The target was a bacterial protein containing a GIY-YIG domain, a fold best known from nucleases. Its site combined strands bearing tyrosines and a methionine with surrounding helices and loops that presented lysines, arginines and some hydrophobic side chains.

The target's sequence was: MKNYYVYIMSSKSGTLYVGMTNNVKRRAYQHKNHLIKGFTQKYSINRLLYVEIFSDPLSAIGREKQIKKWRREKKIELIDSENPAWKDLSEDWYEEDSSK

The binder, a helical miniprotein of 88 residues, began as: ETQVERYRRAADAYENGDRMAEALRILGIDPEAAENETARQLVRIMAEIYSRFAARGGENEELADDDAAADYADLEDLHDILKDEYPQ

Every structure here was predicted, and every effect on binding was computed from those models rather than measured. Each design added mutations to the parent sequence, meaning the best binder so far. Mutated residues always belong to the binder, and the partners they touch belong to the target.

The first design changed alanine 70 to glutamate and aspartate 77 to glutamate, both in the binder's fifth helix. Ala70 had rested against the target's Tyr17 and Tyr43, while Asp77 hydrogen-bonded to Tyr7 and Tyr17, touched Met20 and paired with Arg27. The design ranked better and became the parent sequence. Glu70 formed a salt bridge with Lys68, and Glu77 kept the aspartate's partners while adding a hydrogen bond to the Met20 backbone. Longer reach probably helped, though either mutation could have been responsible.

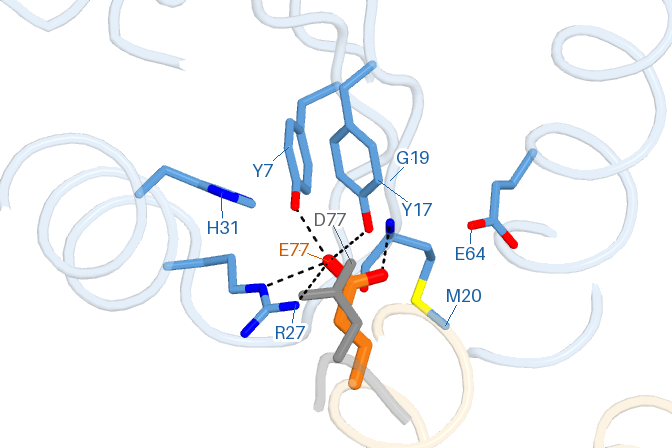
Aspartate 77 to glutamate, with the old side chain gray, the new one orange, and target residues including Tyr7, Tyr17, Met20 and Arg27 blue. The close-ups each come from a single predicted structure, whose polar contacts are dashed; the text counts only contacts that most of the models share.

Next came alanine 73 to glutamate and glutamate 85 to aspartate, along the same helix. Ala73 had touched Tyr17 and bonded through its backbone to Arg27, and Glu85 had engaged Lys2 and Tyr4. The modelled interaction got stronger, and both mutations were kept. Glu73 paired with Arg27 and hydrogen-bonded to Thr40 and the backbone of Phe39 and Thr40, while Asp85 retained both partners. A carboxylate suits exposed backbone amides, which may have outweighed some lost packing around the target's Phe39.

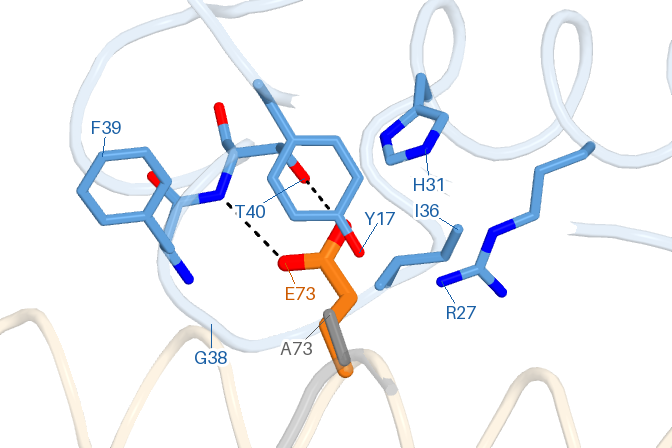
Alanine 73 to glutamate, beside the target's Tyr17, Arg27, Phe39 and Thr40.

The third design combined isoleucine 45 to tyrosine, in the fourth helix, with aspartate 74 to threonine. Ile45 had leaned on Ile61, and Asp74 had bonded to Tyr17 and Lys68 while sitting near the like-charged Glu64. This ranked worse than the parent sequence. Tyr45 added contacts with Glu64 and Lys65, while Thr74 made only a hydrogen bond to Lys68. The binder's Leu78 also left the target's Ile61, but the contacts did not single out a cause.

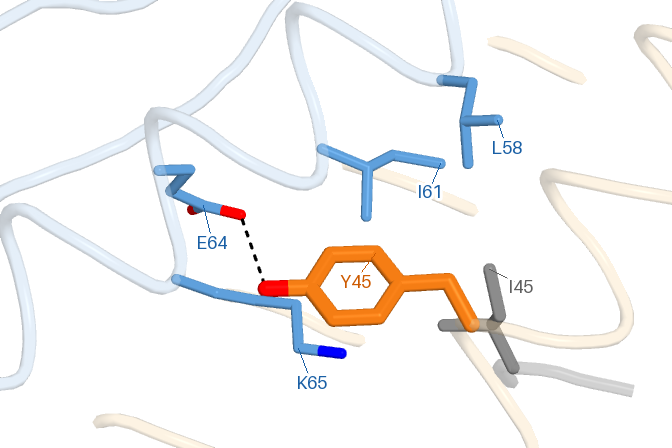
Isoleucine 45 to tyrosine, near the target's Ile61, Glu64 and Lys65.

Aspartate 74 to phenylalanine was then paired with glutamate 76 to phenylalanine. Unlike Asp74, with its bonds to Tyr17 and Lys68, Glu76 had only grazed Arg27, Ile36 and Lys37. The ranking hardly moved, so the parent sequence stayed. Phe74 lay against Met20 and Glu64, and Phe76 against Arg27 and Ile36. New packing and relief from charge repulsion may have balanced the lost polar bonds.

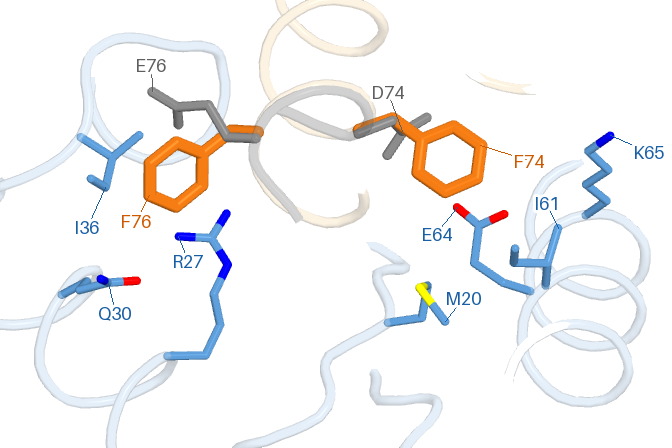
Aspartate 74 and glutamate 76 to phenylalanine, among the target's Met20, Arg27, Ile36 and Glu64.

Another design took glutamate 32 to alanine and glutamate 77 to histidine. Glu32, in the third helix, had no lasting contact, whereas Glu77 linked Tyr7, Tyr17, Met20 and Arg27. It was predicted to bind far worse. His77 still touched Met20 and hydrogen-bonded to Arg27, but the salt bridge and the bonds to the tyrosines and backbone were gone. Losing that carboxylate network was the likely cause.

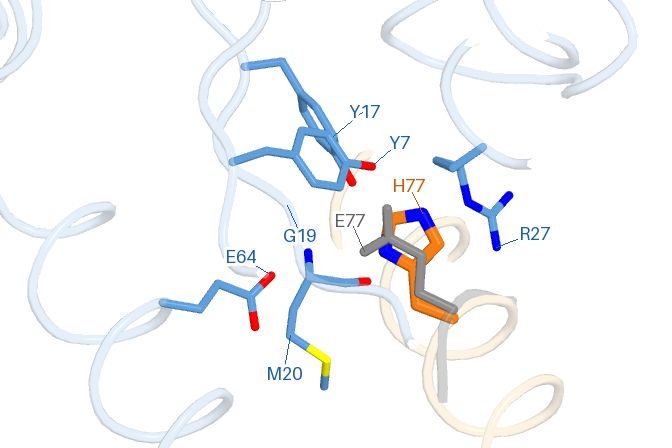
Glutamate 77 to histidine, facing the target's Tyr7, Tyr17, Met20 and Arg27.

Three mutations followed together: glutamate 73 to leucine, aspartate 84 to proline and aspartate 85 to glutamate. Glu73 had held the loop around Thr40, Asp84 had bonded to Asn22 and Arg26, and Asp85 to Lys2 and Tyr4. The design ranked far lower. Leu73 kept only packing against Tyr17 and Ile36, Pro84 had no stable partner, and Glu85 merely brushed Lys2. Polar anchors disappeared in two regions, and proline may also have distorted the helix, so the blame could not be assigned.

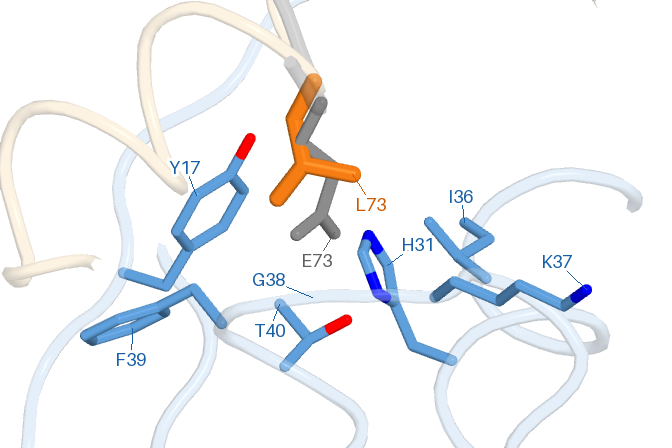
Glutamate 73 to leucine, beside the target's Tyr17, Ile36 and Thr40.

Isoleucine 45 to tyrosine returned, now with arginine 56 to asparagine. Ile45 had touched Ile61, and Arg56 had no regular partner. Predicted binding was about the same, and neither mutation was kept. Tyr45 again hydrogen-bonded to Glu64, while Asn56 stayed out of contact. The binder's Leu78 again lost the target's Ile61, suggesting that the larger ring traded one contact for another.

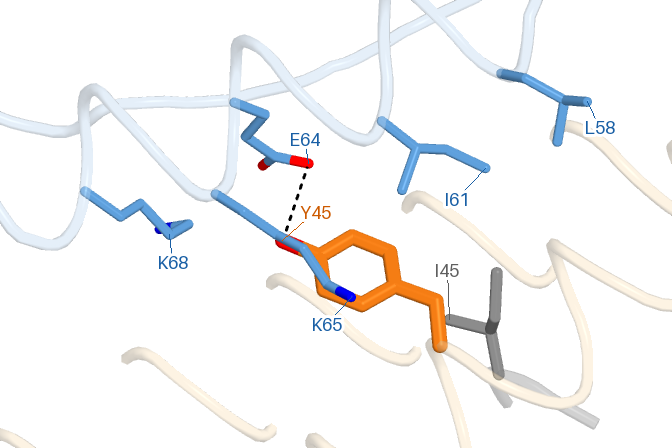
Isoleucine 45 to tyrosine, with the target's Ile61, Glu64, Lys65 and Lys68.

The next design changed glutamate 77 to tryptophan and aspartate 80 to tyrosine. Glu77 had its network around Tyr7, Tyr17 and Arg27, while Asp80 only skimmed Asn22, Arg26 and Arg27. By the model, this design was far less likely to bind. Trp77 simply lay against Arg27, and Tyr80 remained marginal. The bulky indole presumably could not replace a charged hydrogen-bond acceptor.

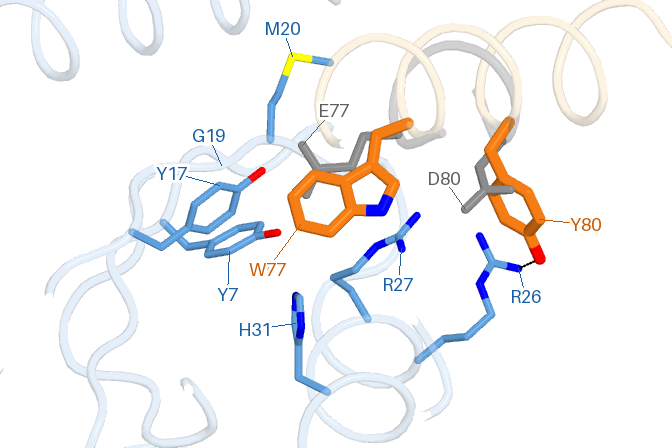
Glutamate 77 to tryptophan and aspartate 80 to tyrosine, near the target's Tyr17, Met20, Arg26 and Arg27.

Then came alanine 11 to phenylalanine, glutamate 76 to aspartate and aspartate 80 to glutamate. Ala11, in the first helix, had no lasting contact, and both acids had hovered at the edge of the Arg27 region. This ranked higher, and all three mutations entered the parent sequence. Asp76 formed a salt bridge with Arg27, while Glu80 paired with Arg26 and Arg27 and hydrogen-bonded to Gln30. Phe11 found no partner, so better placement of the acids seemed the likeliest explanation, even though the binder's Glu73 gave up its own bridge to Arg27.

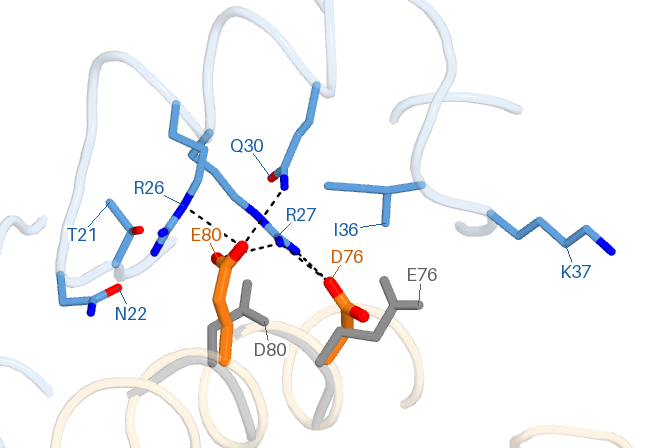
Aspartate 80 to glutamate and glutamate 76 to aspartate, beside the target's Arg26, Arg27 and Gln30.

That sequence received alanine 69 to leucine, glutamate 73 to tyrosine and glutamate 80 to tyrosine. Ala69 had touched Gly38 and Phe39, Glu73 had bonded to His31 and the Thr40 loop, and Glu80 to both arginines and Gln30. The result ranked level with the parent sequence and was set aside. Leu69 met Phe39 and Tyr43, Tyr73 nestled among Tyr17, His31 and Ile36, and Tyr80 kept Arg26 and Gln30. Broader packing may have compensated for the missing polar bonds.

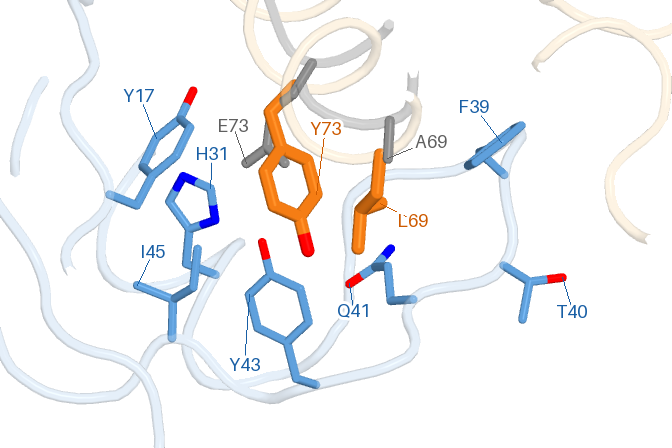
Glutamate 73 to tyrosine and alanine 69 to leucine, among the target's Tyr17, His31, Phe39 and Tyr43.

Aspartate 65 to leucine, aspartate 74 to serine and aspartate 85 to alanine came next. Asp65, in a loop, had grazed Lys42; Asp74 had engaged Tyr17 and Lys68, and Asp85 Lys2 and Tyr4. The modelled interaction got weaker. Ser74 hydrogen-bonded to Lys68, but Leu65 and Ala85 held nothing consistently. Losing the anchor at position 85 was a plausible cause, as was removing three negative charges opposite a basic surface.

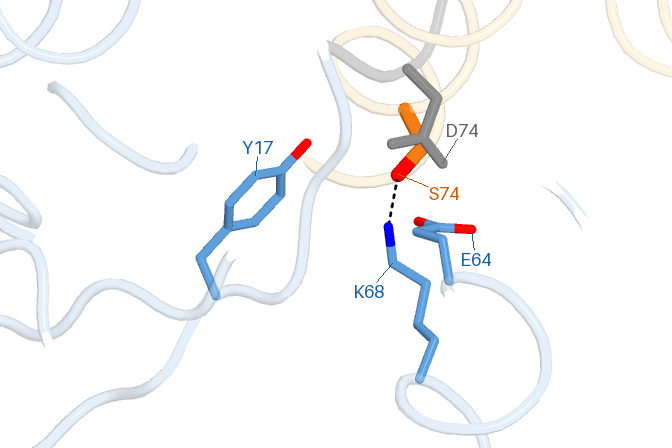
Aspartate 74 to serine, near the target's Tyr17, Glu64 and Lys68.

The following design changed tyrosine 72 to arginine and leucine 78 to glutamate. Tyr72 had rested on Lys37, and Leu78 on Ile61. It ranked far worse. The model could not place the binder reliably, so no new contacts could be read. Putting a charge into a hydrophobic contact might have been costly, but that remained a guess.

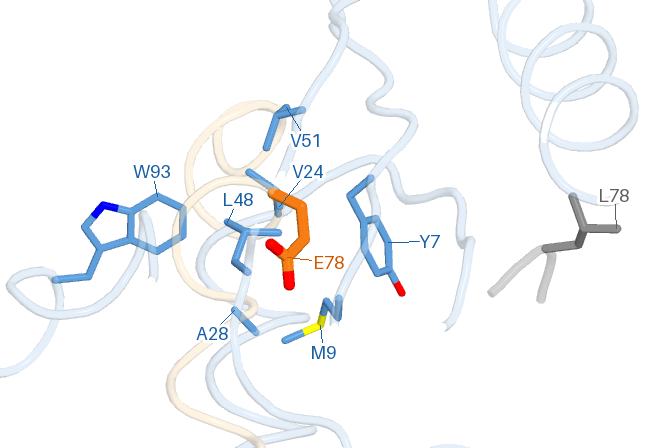
Leucine 78 to glutamate, overlaid on the parent sequence's pose, with target residues including Tyr7, Met9 and Val24.

Glutamine 41 to arginine was tried with aspartate 74 to threonine. The binder's Gln41 had touched Leu58, and Asp74 had bonded to Tyr17 and Lys68. The ranking was essentially unchanged, and the parent sequence stood. Arg41 still lay against Leu58, while Thr74 scarcely reached its neighbours. Asp74's bonds therefore looked dispensable, perhaps because repulsion from the target's Glu64 offset them.

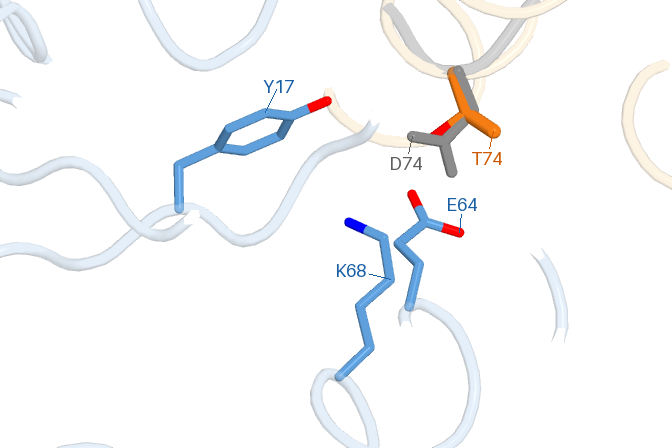
Aspartate 74 to threonine, beside the target's Tyr17, Glu64 and Lys68.

Another design combined isoleucine 45 to asparagine, leucine 63 to glutamate and aspartate 76 to threonine. The old residues had contacted Ile61, Lys37 and Arg27, respectively. It was predicted to bind about as well, and was not carried forward. Asn45 kept Ile61 and hydrogen-bonded to Lys65, Glu63 lost contact, and Thr76 held Arg27 through a hydrogen bond instead of a salt bridge. Small gains and losses apparently cancelled.

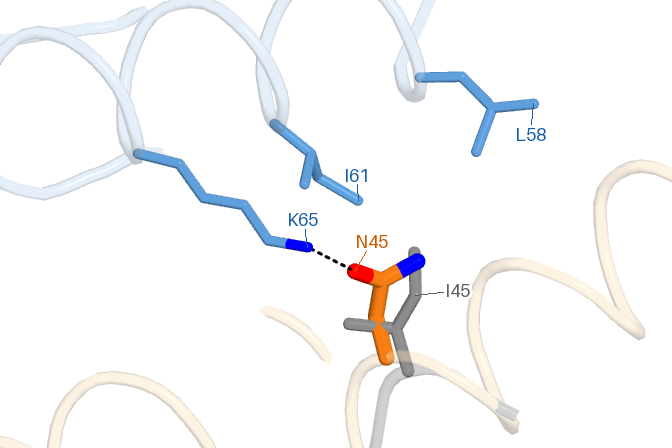
Isoleucine 45 to asparagine, near the target's Leu58, Ile61 and Lys65.

Aspartate 65 to leucine then reappeared with aspartate 74 to arginine, replacing a glancing contact with Lys42 and the bonds to Tyr17 and Lys68. This ranked alongside the parent sequence, which was retained. Leu65 remained peripheral, and Arg74 lay against Lys68, close to its positive charge and that of Lys65. Tolerance of a charge reversal suggested that position 74 contributed little, and pointed toward position 85 in the earlier loss of three aspartates.

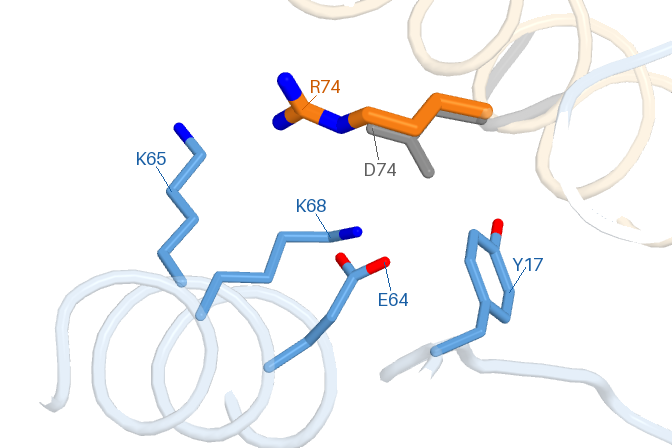
Aspartate 74 to arginine, among the target's Tyr17, Glu64, Lys65 and Lys68.

Next were alanine 64 to glycine, glutamate 77 to aspartate and aspartate 85 to glutamate. The binder's Ala64 had bonded through its backbone to Lys42, Glu77 had linked the strands with Arg27, and Asp85 had held Lys2 and Tyr4. The design ranked lower. Gly64 preserved its bond, but Asp77 lost Tyr7, Gly19 and Met20, and Glu85 lost Lys2. Since every charge was conserved, side-chain length probably mattered, although a more flexible loop could have contributed.

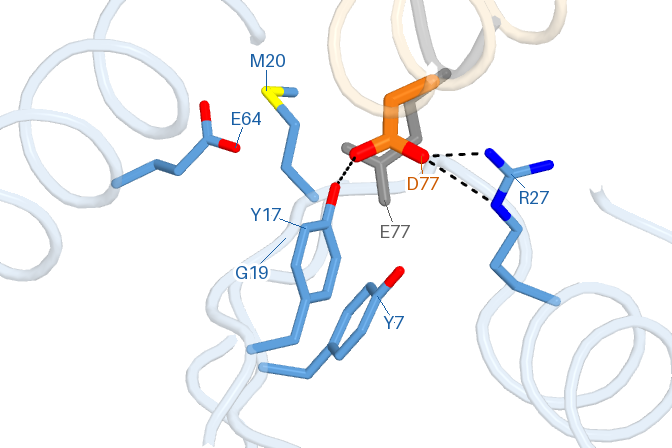
Glutamate 77 to aspartate, facing the target's Tyr7, Tyr17, Met20 and Arg27.

Leucine 63 to tyrosine, aspartate 76 to tryptophan and isoleucine 81 to serine followed. Leu63 had touched Lys37, Asp76 had paired with Arg27, and Ile81 had sat among Tyr4, Met20, Thr21 and Asn22. The model made this design less likely to bind. Tyr63 just brushed Gly38, Trp76 lay on Arg27 and Ile36, and Ser81 engaged only Asn22. Serine's new hydrogen bonds probably did not repay the lost hydrophobic packing, though that mutation was never tested alone.

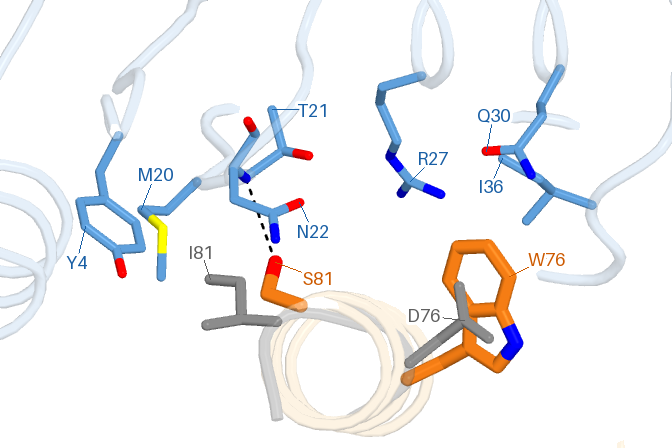
Isoleucine 81 to serine and aspartate 76 to tryptophan, with the target's Tyr4, Met20, Asn22 and Arg27.

In the fourth helix, glutamine 41 to glutamate was paired with glutamate 59 to aspartate. The binder's Gln41 had rested on Leu58, and Glu59 had no stable partner. The modelled interaction held steady, and neither mutation was adopted. Glu41 still touched Leu58 and Asp59 remained out of contact, consistent with an undisturbed interface.

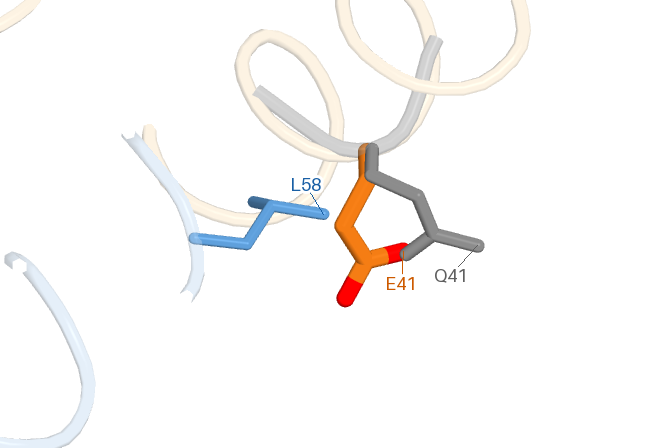
Glutamine 41 to glutamate, beside the target's Leu58.

A further design changed glutamate 73 to aspartate and glutamate 77 to phenylalanine. Glu73 had bonded to His31 and the Thr40 loop, and Glu77 to Tyr7, Tyr17, Met20 and Arg27. Predicted binding was far worse. Asp73 hardly reached the target, and Phe77 lay against Met20, Thr21 and Arg27 without polar bonds. Dismantling both networks at once likely explained the drop.

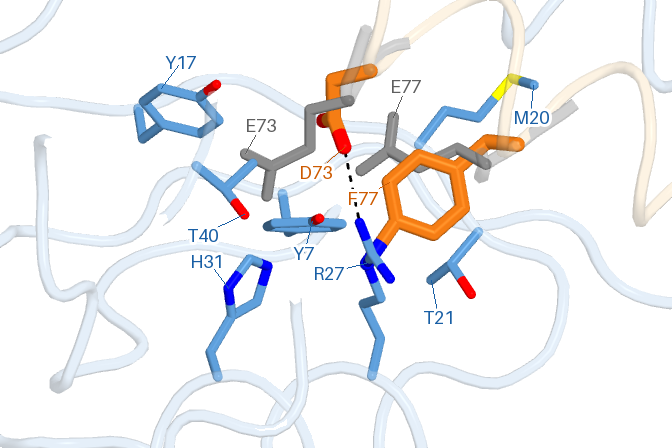
Glutamate 77 to phenylalanine and glutamate 73 to aspartate, among the target's Tyr17, Met20, Arg27 and Thr40.

The best design overall was therefore the ninth, which carried Phe11, Glu70, Glu73, Asp76, Glu77, Glu80 and Asp85. It ranked far better than the start, and its interface was predicted with confidence.

Its sequence was: ETQVERYRRAFDAYENGDRMAEALRILGIDPEAAENETARQLVRIMAEIYSRFAARGGENEELADDDAAEDYEDLDELHEILKDDYPQ

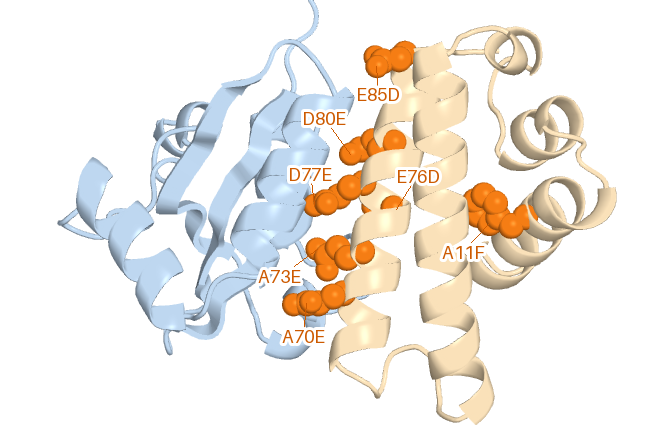
The whole final complex, with the target pale blue, the binder pale orange, and side chains that differ from the start as orange spheres.

What the predictions favored was an acidic helix whose side chains had the reach to meet specific partners. The clearest preference was for glutamate at binder position 77, joining the target's Tyr7, Tyr17, Arg27 and Met20 backbone; every design that replaced it ranked lower. Glutamate at 73 suited the target's Thr40 loop, and glutamate at 80 its arginine pair, although tyrosines at both were tolerated alongside leucine at 69. Further along, the models favored hydrophobic isoleucine at 81 against the target's Tyr4 and Met20, aspartate at 84 for Asn22 and Arg26, and aspartate at 85 for Lys2 and Tyr4.

Binder positions 41, 45, 74 and 76 appeared more permissive. With the caution that mutations always came in groups, the predictions argued against rings at 77, shorter acids at 73 or 77, leucine at 73, a small polar residue at 81, proline at 84, giving up the aspartate at 85, and putting charges at 72 and 78 together.